# Minibinder substitutions against a bacterial ProQ/FinO domain-containing protein

Target, a ProQ/FinO domain-containing protein: MSNASLKEQLQAVASQLSETTGKAPKPKNVLQPMAKAKKPKPRWLDYVQYGVELLKVYFPQGFKDINQVKPLKKGIKQDLLLRLSTMDKIVTEDKACMVKSLAYYVNTAAYHKSAVEGAMRYDLDGNPAGMISAEEARYSSERYQAKLKAKQTITE

Starting binder: MTLREALRRLARTAKSPNEAFIRFINIMDEYNGEGDEFGENFDRFMELFRAALAALEARLANQ

A model of the two together, with the target as the first chain:
């Protein structure tokens, strides 16, 4: 019940935000549907957005809104696969959306920004599960800076 | 091994839909893409997995 309401609410907000407000930070050059009236959205984009919402619904202690993103346990994908395999009420397509969306989630700028040295990693249940090493923080900083540069092609 | 061969083998050998799901996700990871290819690969994998799952379920129903 609340899952369906949350999905509808999020779709409405995304539609509104792409048209009228810049209040919620949205990557305008990534998810702005210029052809919302004329051509259909790519199916995979809908699946990924839906999958992130499912992750937040089923594992709210691990997957957060953009302002609260925190690093995840190393190997959390295997935990997710095992957990989903026991949840027979979830259709296979939704499980696949969640797993694919995990790859998307951990490659966002928000995730890489959160992965600073010494930051705590969390598992699916929100329990501490390791820390970000100096080497891991350097990698994430490089990925974050690369995403910033891709948005500013004329930085020099 | 080709993606089609891997999925046919999965349909023949998996003992349950849950086993097939886990093996499918592992196969799917080998064909991950970024940008435009990410979405096309995702949609393609879901189509092929649905076919493999249907074949598996038909096999199990005949046992």
């Amino acid at each position: 019940m609340s899952n369906a309401s949350l999905k509808e609410q999020l779709q409405a907000v995304a539609s509104q935000l792409s048209e009228t407000t810049g209040k919620a930070p949205k990557p305008k050059n990534v998810l702005q549907p210029m052809a919302k009236a004329k051509k259909p959205k790519p199916r995979w984009l809908d699946y990924v957005q839906y999958g992130v919402e499912l992750l937040k619904v089923y594992f709210p202690q691990g997957f957060k809104d953009i302002n609260q993103v925190k690093p995840l346990k190393k190997g959390i994908k295997q935990d997710l696969l095992l957990r989903l395999s026991t949840m027979d009420k979830i259709v296979t397509e939704d499980k696949a959306c969640m797993v694919k969306s995990l790859a998307y989630y951990v490659n966002t700028a928000a995730y890489h920004k959160s992965a600073v040295e010494g930051a705590m990693r969390y598992d699916l249940d929100g329990n501490p599960a390791g820390m970000i090493s100096a080497e891991e923080a350097r990698y994430s900083s490089e990925r974050y800076q690369a995403k910033l540069k891709a948005k500013q092609t004329i930085t020099e | 091994m080709t993606l089609r061969e891997a999925l046919r083998r999965l349909a023949r050998t998996a003992k349950s839909p849950n086993e097939a799901f886990i093996r499918f996700i592992n196969i799917m990871d080998e064909y991950n893409g970024e940008g435009d290819e990410f979405g096309e690969n995702f949609d393609r994998f879901m189509e092929l997995f649905r076919a493999a799952l249907a074949a598996l379920e038909a096999r199990l129903a005949n046992q």

All structures and changes in binding described here were computed, not measured.

## F21M + F38Y

On binder helix 2, F21 lay against target L81, L84, T92, K95 and V99; on helix 3, F38 met target W44, V48 and K100. The pair was predicted to be neutral, leaving the starting design as the incumbent, the best so far. M21 reached only target K95 and A96, and Y38 grazed W44. The binder repositioned, and new contacts elsewhere may have compensated.

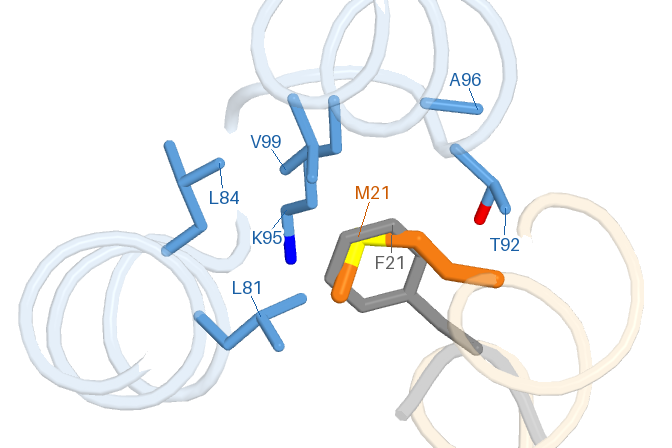
F21M near target L81, K95 and A96, with the old side chain gray, the new one orange and target residues blue. Throughout, dashed lines are the polar contacts of just the one model drawn; the description keeps to bonds found in a majority of the models.

## E37T + F45D

Neither the binder's loop residue E37 nor F45 on helix 3 had a consistent target contact. This variant was predicted to boost binding greatly and became the incumbent. T37 remained uninvolved, while D45 formed a salt bridge with target K100. Pairing a carboxylate with that lysine was the likelier cause, although neither substitution was tried alone.

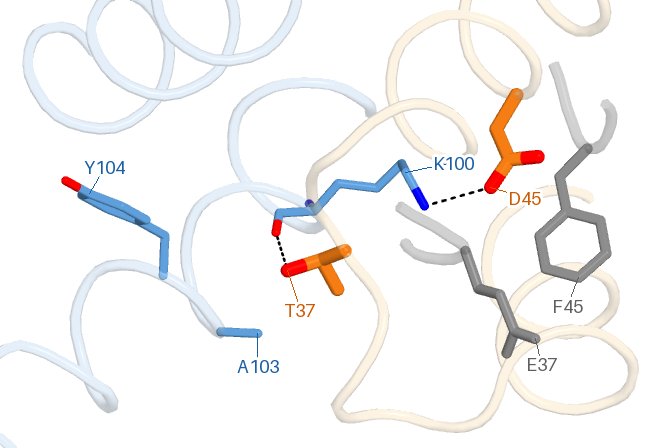
F45D + E37T, with target K100, A103 and Y104.

## F21Y + F24L

Binder F21 now touched target L81, L84, K95, A96 and V99, and its helix 2 neighbor F24 covered A96 and K100. Predicted affinity was far lower, and no reliable bound arrangement emerged. Burying a hydroxyl in a largely nonpolar patch or losing the F24 ring could have been responsible.

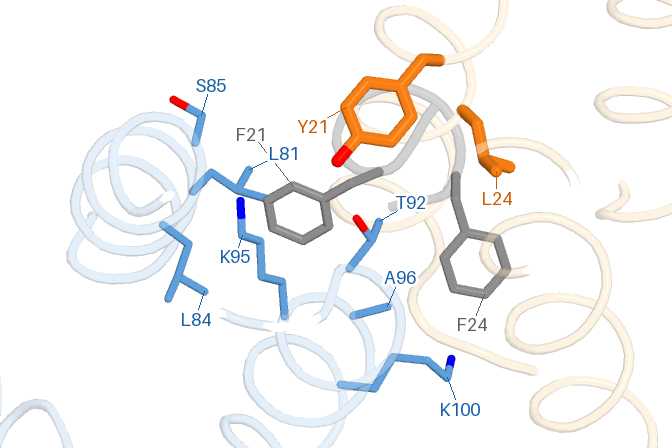
F21Y + F24L overlaid on the earlier pose, near target L81, A96 and K100.

## E40D + L53F

On binder helix 3, E40 brushed target W44 and L53 rested against T92. The combination was predicted to be strongly deleterious. D40 lost its contact and F53 stayed on target T92, but the binder moved and P17 left that threonine. The larger ring may have fitted poorly there.

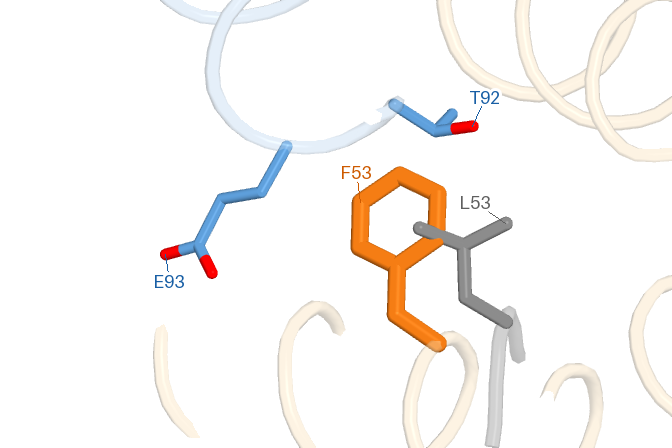
L53F beside target T92 and E93.

## E34P + E47D

Binder E34 sat in the loop without a regular partner, while E47 on helix 3 made a salt bridge with target R43. Predicted affinity was higher, and both substitutions were carried forward. P34 made no lasting contact and D47 only skimmed the arginine, so these contacts did not explain the gain. Proline may have stiffened the loop.

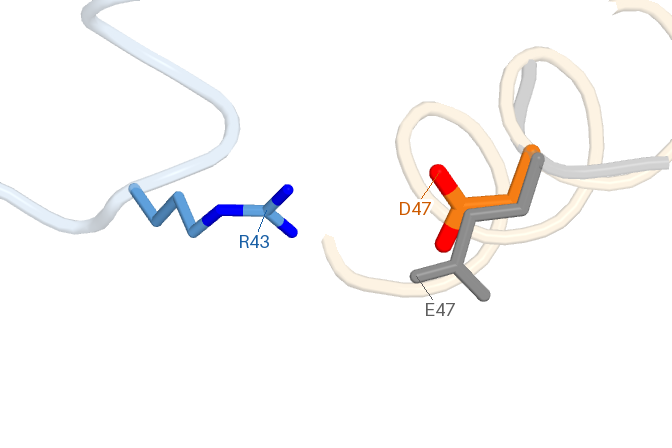
E47D beside target R43.

## D43E + R50K

On binder helix 3, D43 leaned on target R43 and W44, while R50 hydrogen-bonded to Y47 and formed a salt bridge with E93. The variant was predicted to diminish binding. Those interactions survived, and E43 added a hydrogen bond to the backbone of target R43. However, K50 sat near that arginine's like charge, a possible cost.

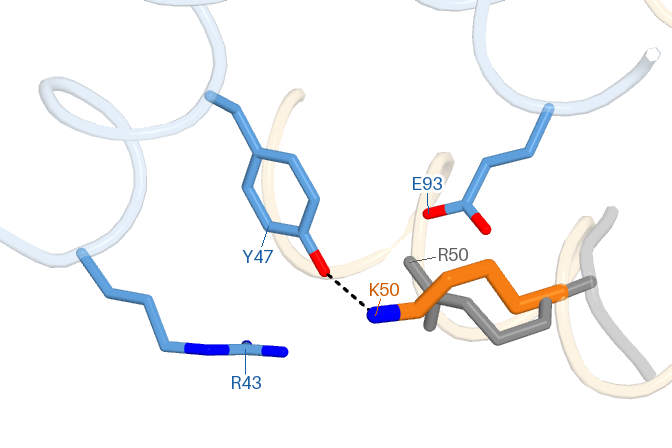
R50K with target R43, Y47 and E93.

## F49Y + L53Q

Binder F49, on helix 3, contacted target T92 and A96, with L53 also against T92. Predicted affinity fell sharply. Y49 retained only target T92, which Q53 scarcely reached. Both substitutions added polar groups, probably a poor match for the methyl groups on this surface.

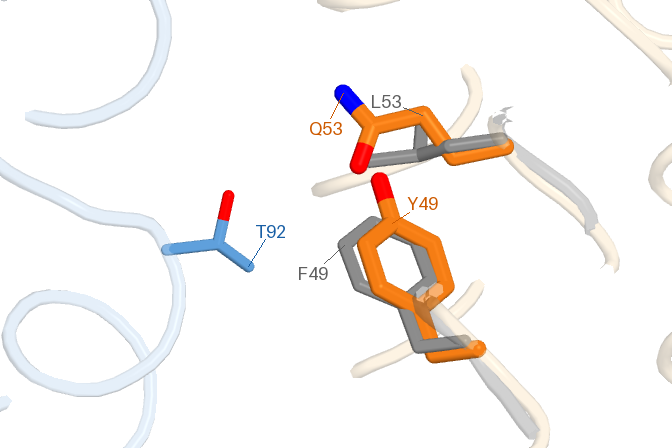
F49Y + L53Q at target T92, with the old binder overlaid on the new pose.

## E40Y + F42D

Binder E40 lay at the edge of target W44, while F42, also on helix 3, nestled against Y47, V48 and K100. A large loss of binding was predicted. Y40 and D42 each only grazed target W44. Replacing the phenyl ring with a small charged group probably left the hydrophobic patch unfilled.

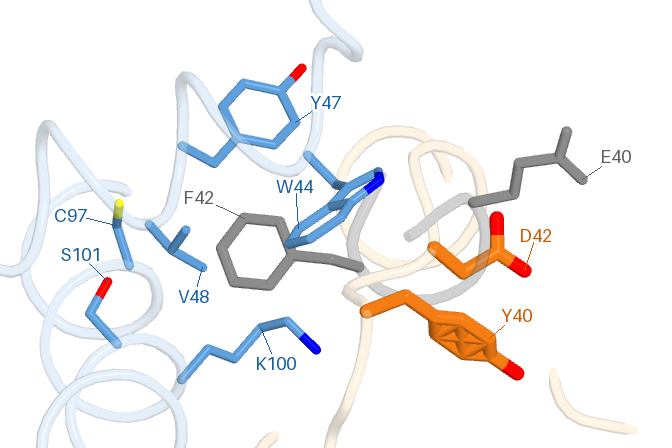
F42D + E40Y near target W44, Y47, V48 and K100.

## D43N + L53F

The incumbent's D43 touched target R43 and W44, and its L53 touched T92. This pair was predicted to be highly deleterious. N43 hydrogen-bonded to the target's W44 backbone but offered no negative charge to the arginine. F53 kept target T92, while binder P17 again lost it, consistent with crowding by the ring.

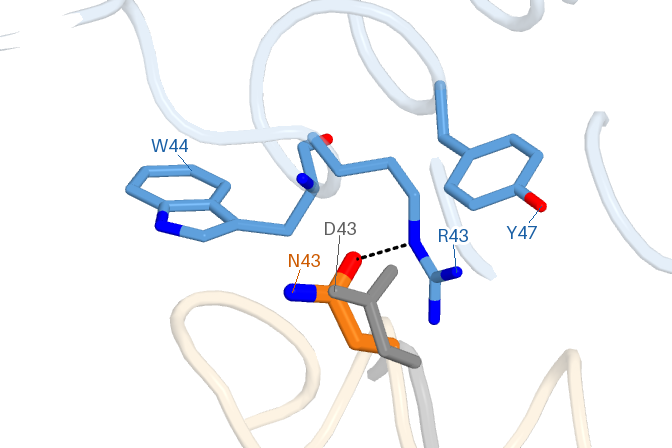
D43N with target R43, W44 and Y47.

## E40L + D43E

Binder E40 had marginal contact with target W44, and D43 sat against both R43 and W44. Predicted affinity was lower, even though E43 gained a salt bridge with target R43. L40 found no partner, so an exposed hydrophobic group may have contributed.

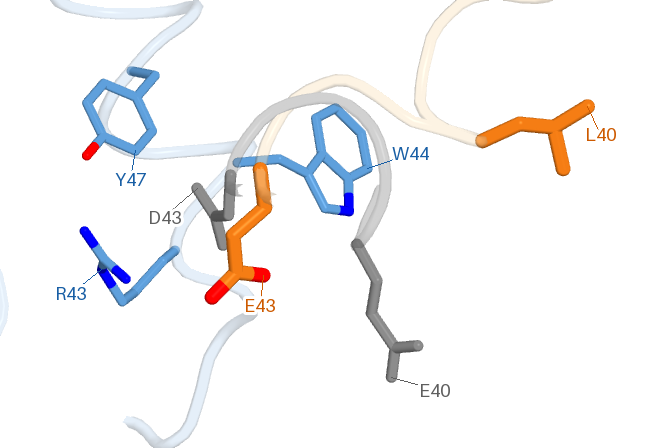
D43E + E40L near target R43, W44 and Y47.

## D29K + F49Y

On binder helix 2, D29 formed a salt bridge with target K77; on helix 3, F49 met T92 and A96. The variant was predicted to diminish binding severely, and its placement on the target was uncertain. Charge reversal would be expected to repel target K77, but F49Y had already appeared in one large loss.

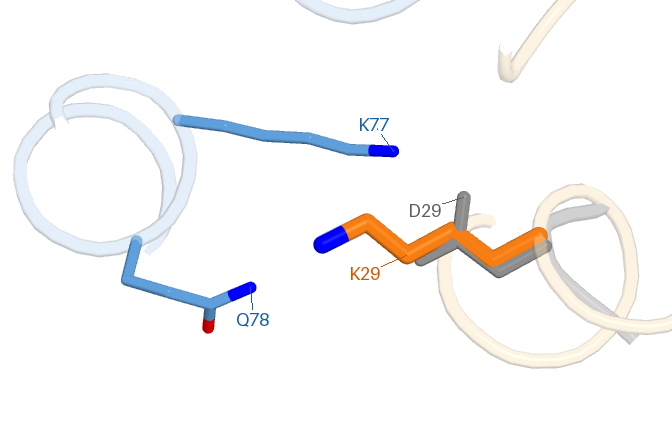
D29K overlaid on the earlier pose, beside target K77 and Q78.

## N18I + F49Y

Binder N18, on helix 2, hydrogen-bonded to target K95 and the S85 backbone, while F49 lay over T92 and A96. Predicted affinity was much lower. The binder settled differently, with I18 against target L81 and Y49 almost clear of its partners. Isoleucine's side chain cannot make hydrogen bonds, a plausible penalty on top of any from the tyrosine.

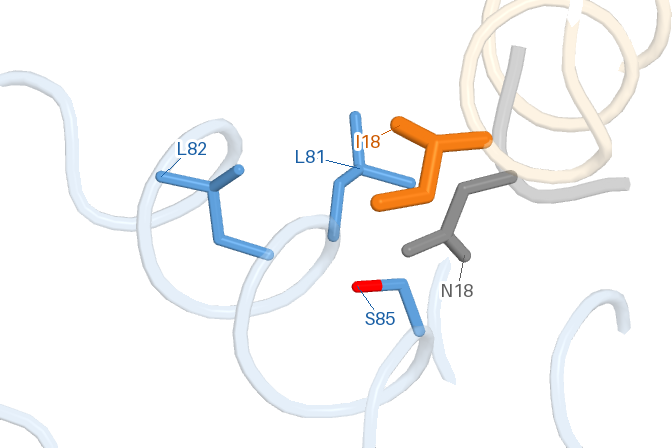
N18I near target L81, L82 and S85, with the old binder overlaid on the new pose.

## F42I + D47Y

Binder F42 contacted target Y47, V48 and K100, and D47 lightly touched R43. These substitutions were predicted to be deleterious. I42 kept those partners and added target W44, while Y47 of the binder had none. A poorer fit from the branched side chain or the loss of an acid near target R43 could account for it.

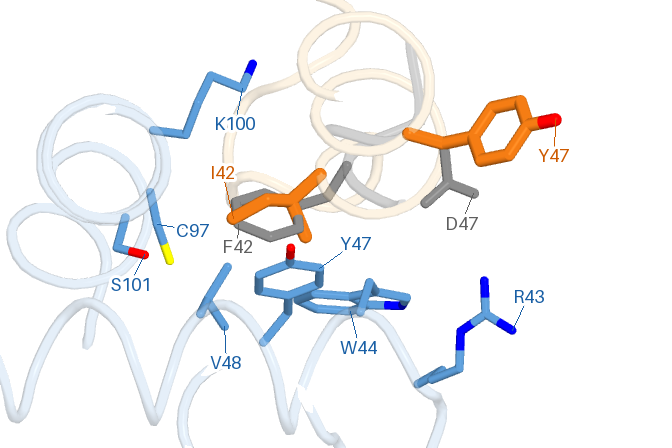
F42I + D47Y with target R43, W44, Y47, V48 and K100.

## M28T + F49L

Binder M28, on helix 2, just reached target K100, while F49 covered T92 and A96. The variant was predicted to be beneficial and became the incumbent. T28 hydrogen-bonded to target K100, and L49 made only glancing contact with E93 and A96. A further polar partner for the lysine may have helped, and the ring at binder position 49 appeared dispensable.

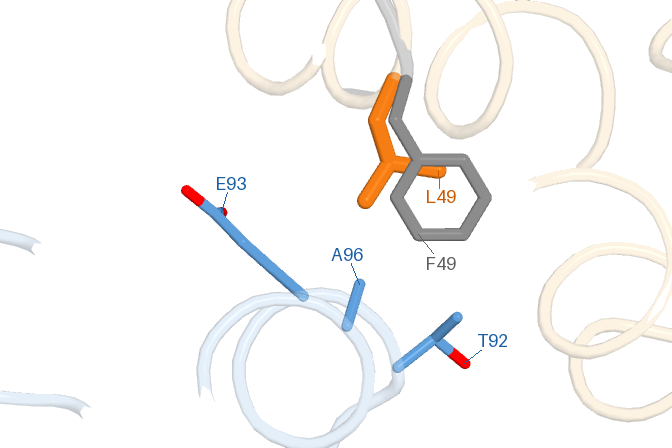
F49L near target T92, E93 and A96.

## N32H + D43E

Binder N32, in the loop, had no persistent contact; D43 touched target R43 and W44 and hydrogen-bonded to the latter's backbone. Predicted affinity was lower. H32 stayed unengaged, and E43 added a salt bridge with target R43 and contact with Y47. Binder F38 and F42 each lost a hydrophobic partner, which may have outweighed those gains.

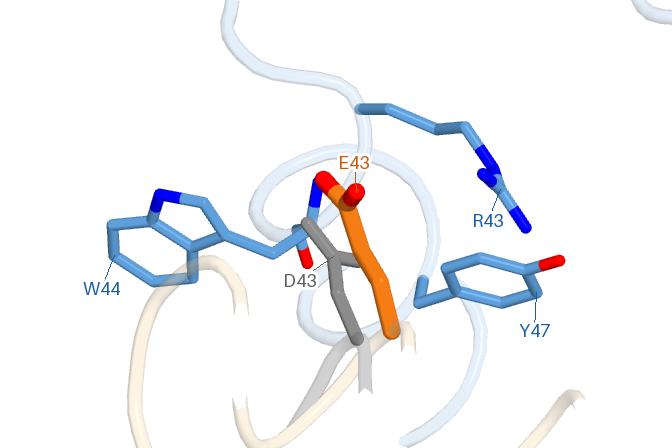
D43E beside target R43, W44 and Y47.

## N18Y + F21L

Binder N18 hydrogen-bonded to target S85 and K95, and F21 spanned L81, L84, K95, A96 and V99. The pair was predicted to diminish binding. Y18 rested on target S85 without either hydrogen bond, and L21 no longer reached L84 or V99. Both losses probably mattered.

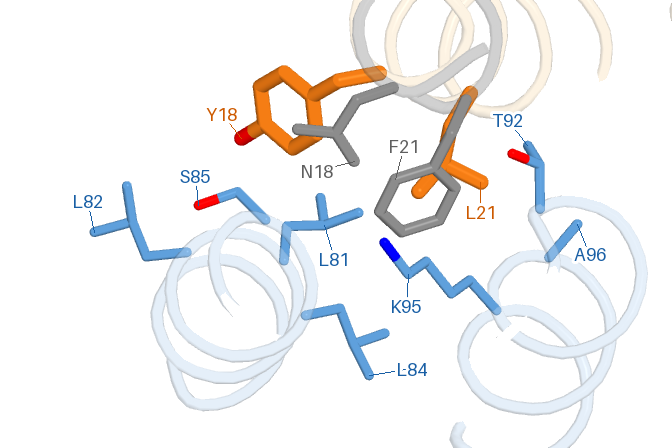
F21L + N18Y near target L81, L84, S85 and K95.

## I22Y + M46L

On binder helix 2, I22 touched target L81; on helix 3, M46 lay against A96 and C97. A steep drop in affinity was predicted. Y22 kept target L81, but L46 met Y47 and E93 instead of methionine's partners. Branched leucine may have been unable to follow the flexible methionine's path.

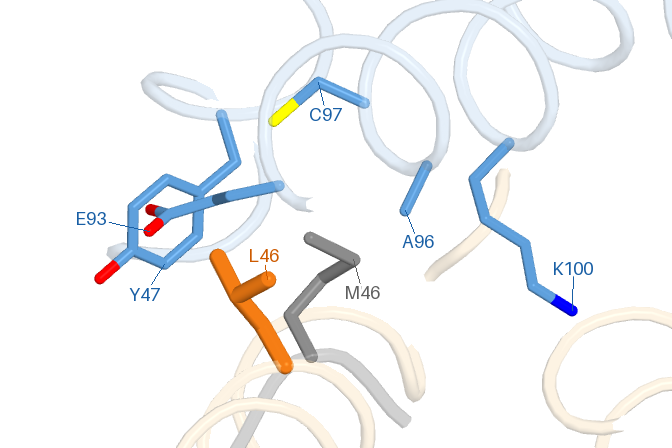
M46L with target Y47, E93, A96 and C97.

## F21I + F42W

Binder F21 occupied the target's L81, L84 and V99 patch, and F42 met W44, Y47, V48 and K100. The variant was predicted to be strongly deleterious. W42 kept the same partners, whereas I21 touched only target T92, K95 and A96. Vacating the hydrophobic patch was a likely cost, though tryptophan's bulk may have contributed.

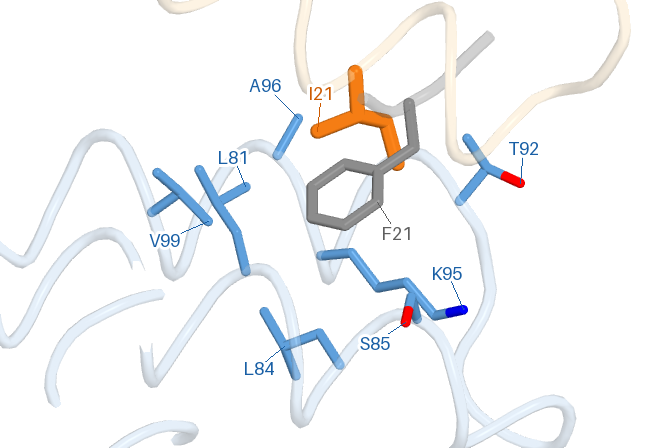
F21I among target L81, L84, T92, K95, A96 and V99.

## What the predictions favor

The best design combined M28T + E34P + E37T + F45D + E47D + F49L. Its modelled interface was confident, and its predicted affinity was far higher than the starting binder's.

Final binder: MTLREALRRLARTAKSPNEAFIRFINITDEYNGPGDTFGENFDRDMDLLRAALAALEARLANQ

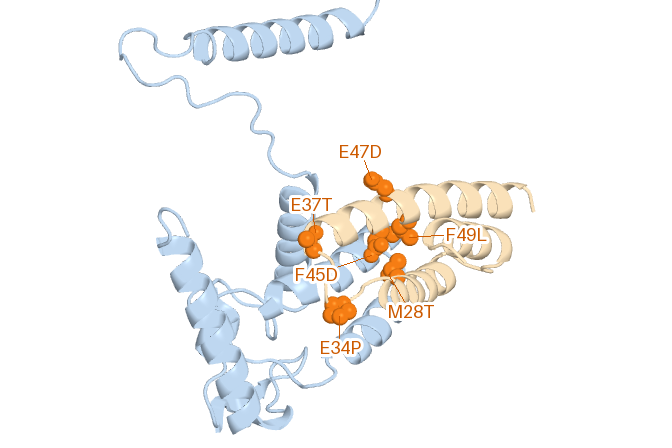
The final complex, with the target pale blue, the binder pale orange and substituted side chains as orange spheres.

Because substitutions came in pairs, preferences at single positions remain inferences. The predictions favored hydrophobic cover on two target patches: binder F21, I22 and I25 around L81, L84 and V99, and binder F38 and F42 around W44, Y47 and V48. Between them, binder F24 met target A96, and M46 met A96 and C97. No replacement of F21 or F42 appeared in an improved variant, although F21M was tolerated in one pairing.

The target's charged residues favored complementary partners: binder D45 and T28 for K100, D29 for K77, D43 and D47 for R43, and R50 for E93. Binder N18 supplied hydrogen bonds to target S85 and K95, and leucine suited binder positions 49 and 53.

The predictions argued against tyrosine at binder position 49, phenylalanine at 53, a charge at 42, a positive charge at 29 and bulky replacements for N18. Every variant with D43E also had lower predicted affinity, even when it gained a salt bridge, so an added contact alone was not enough.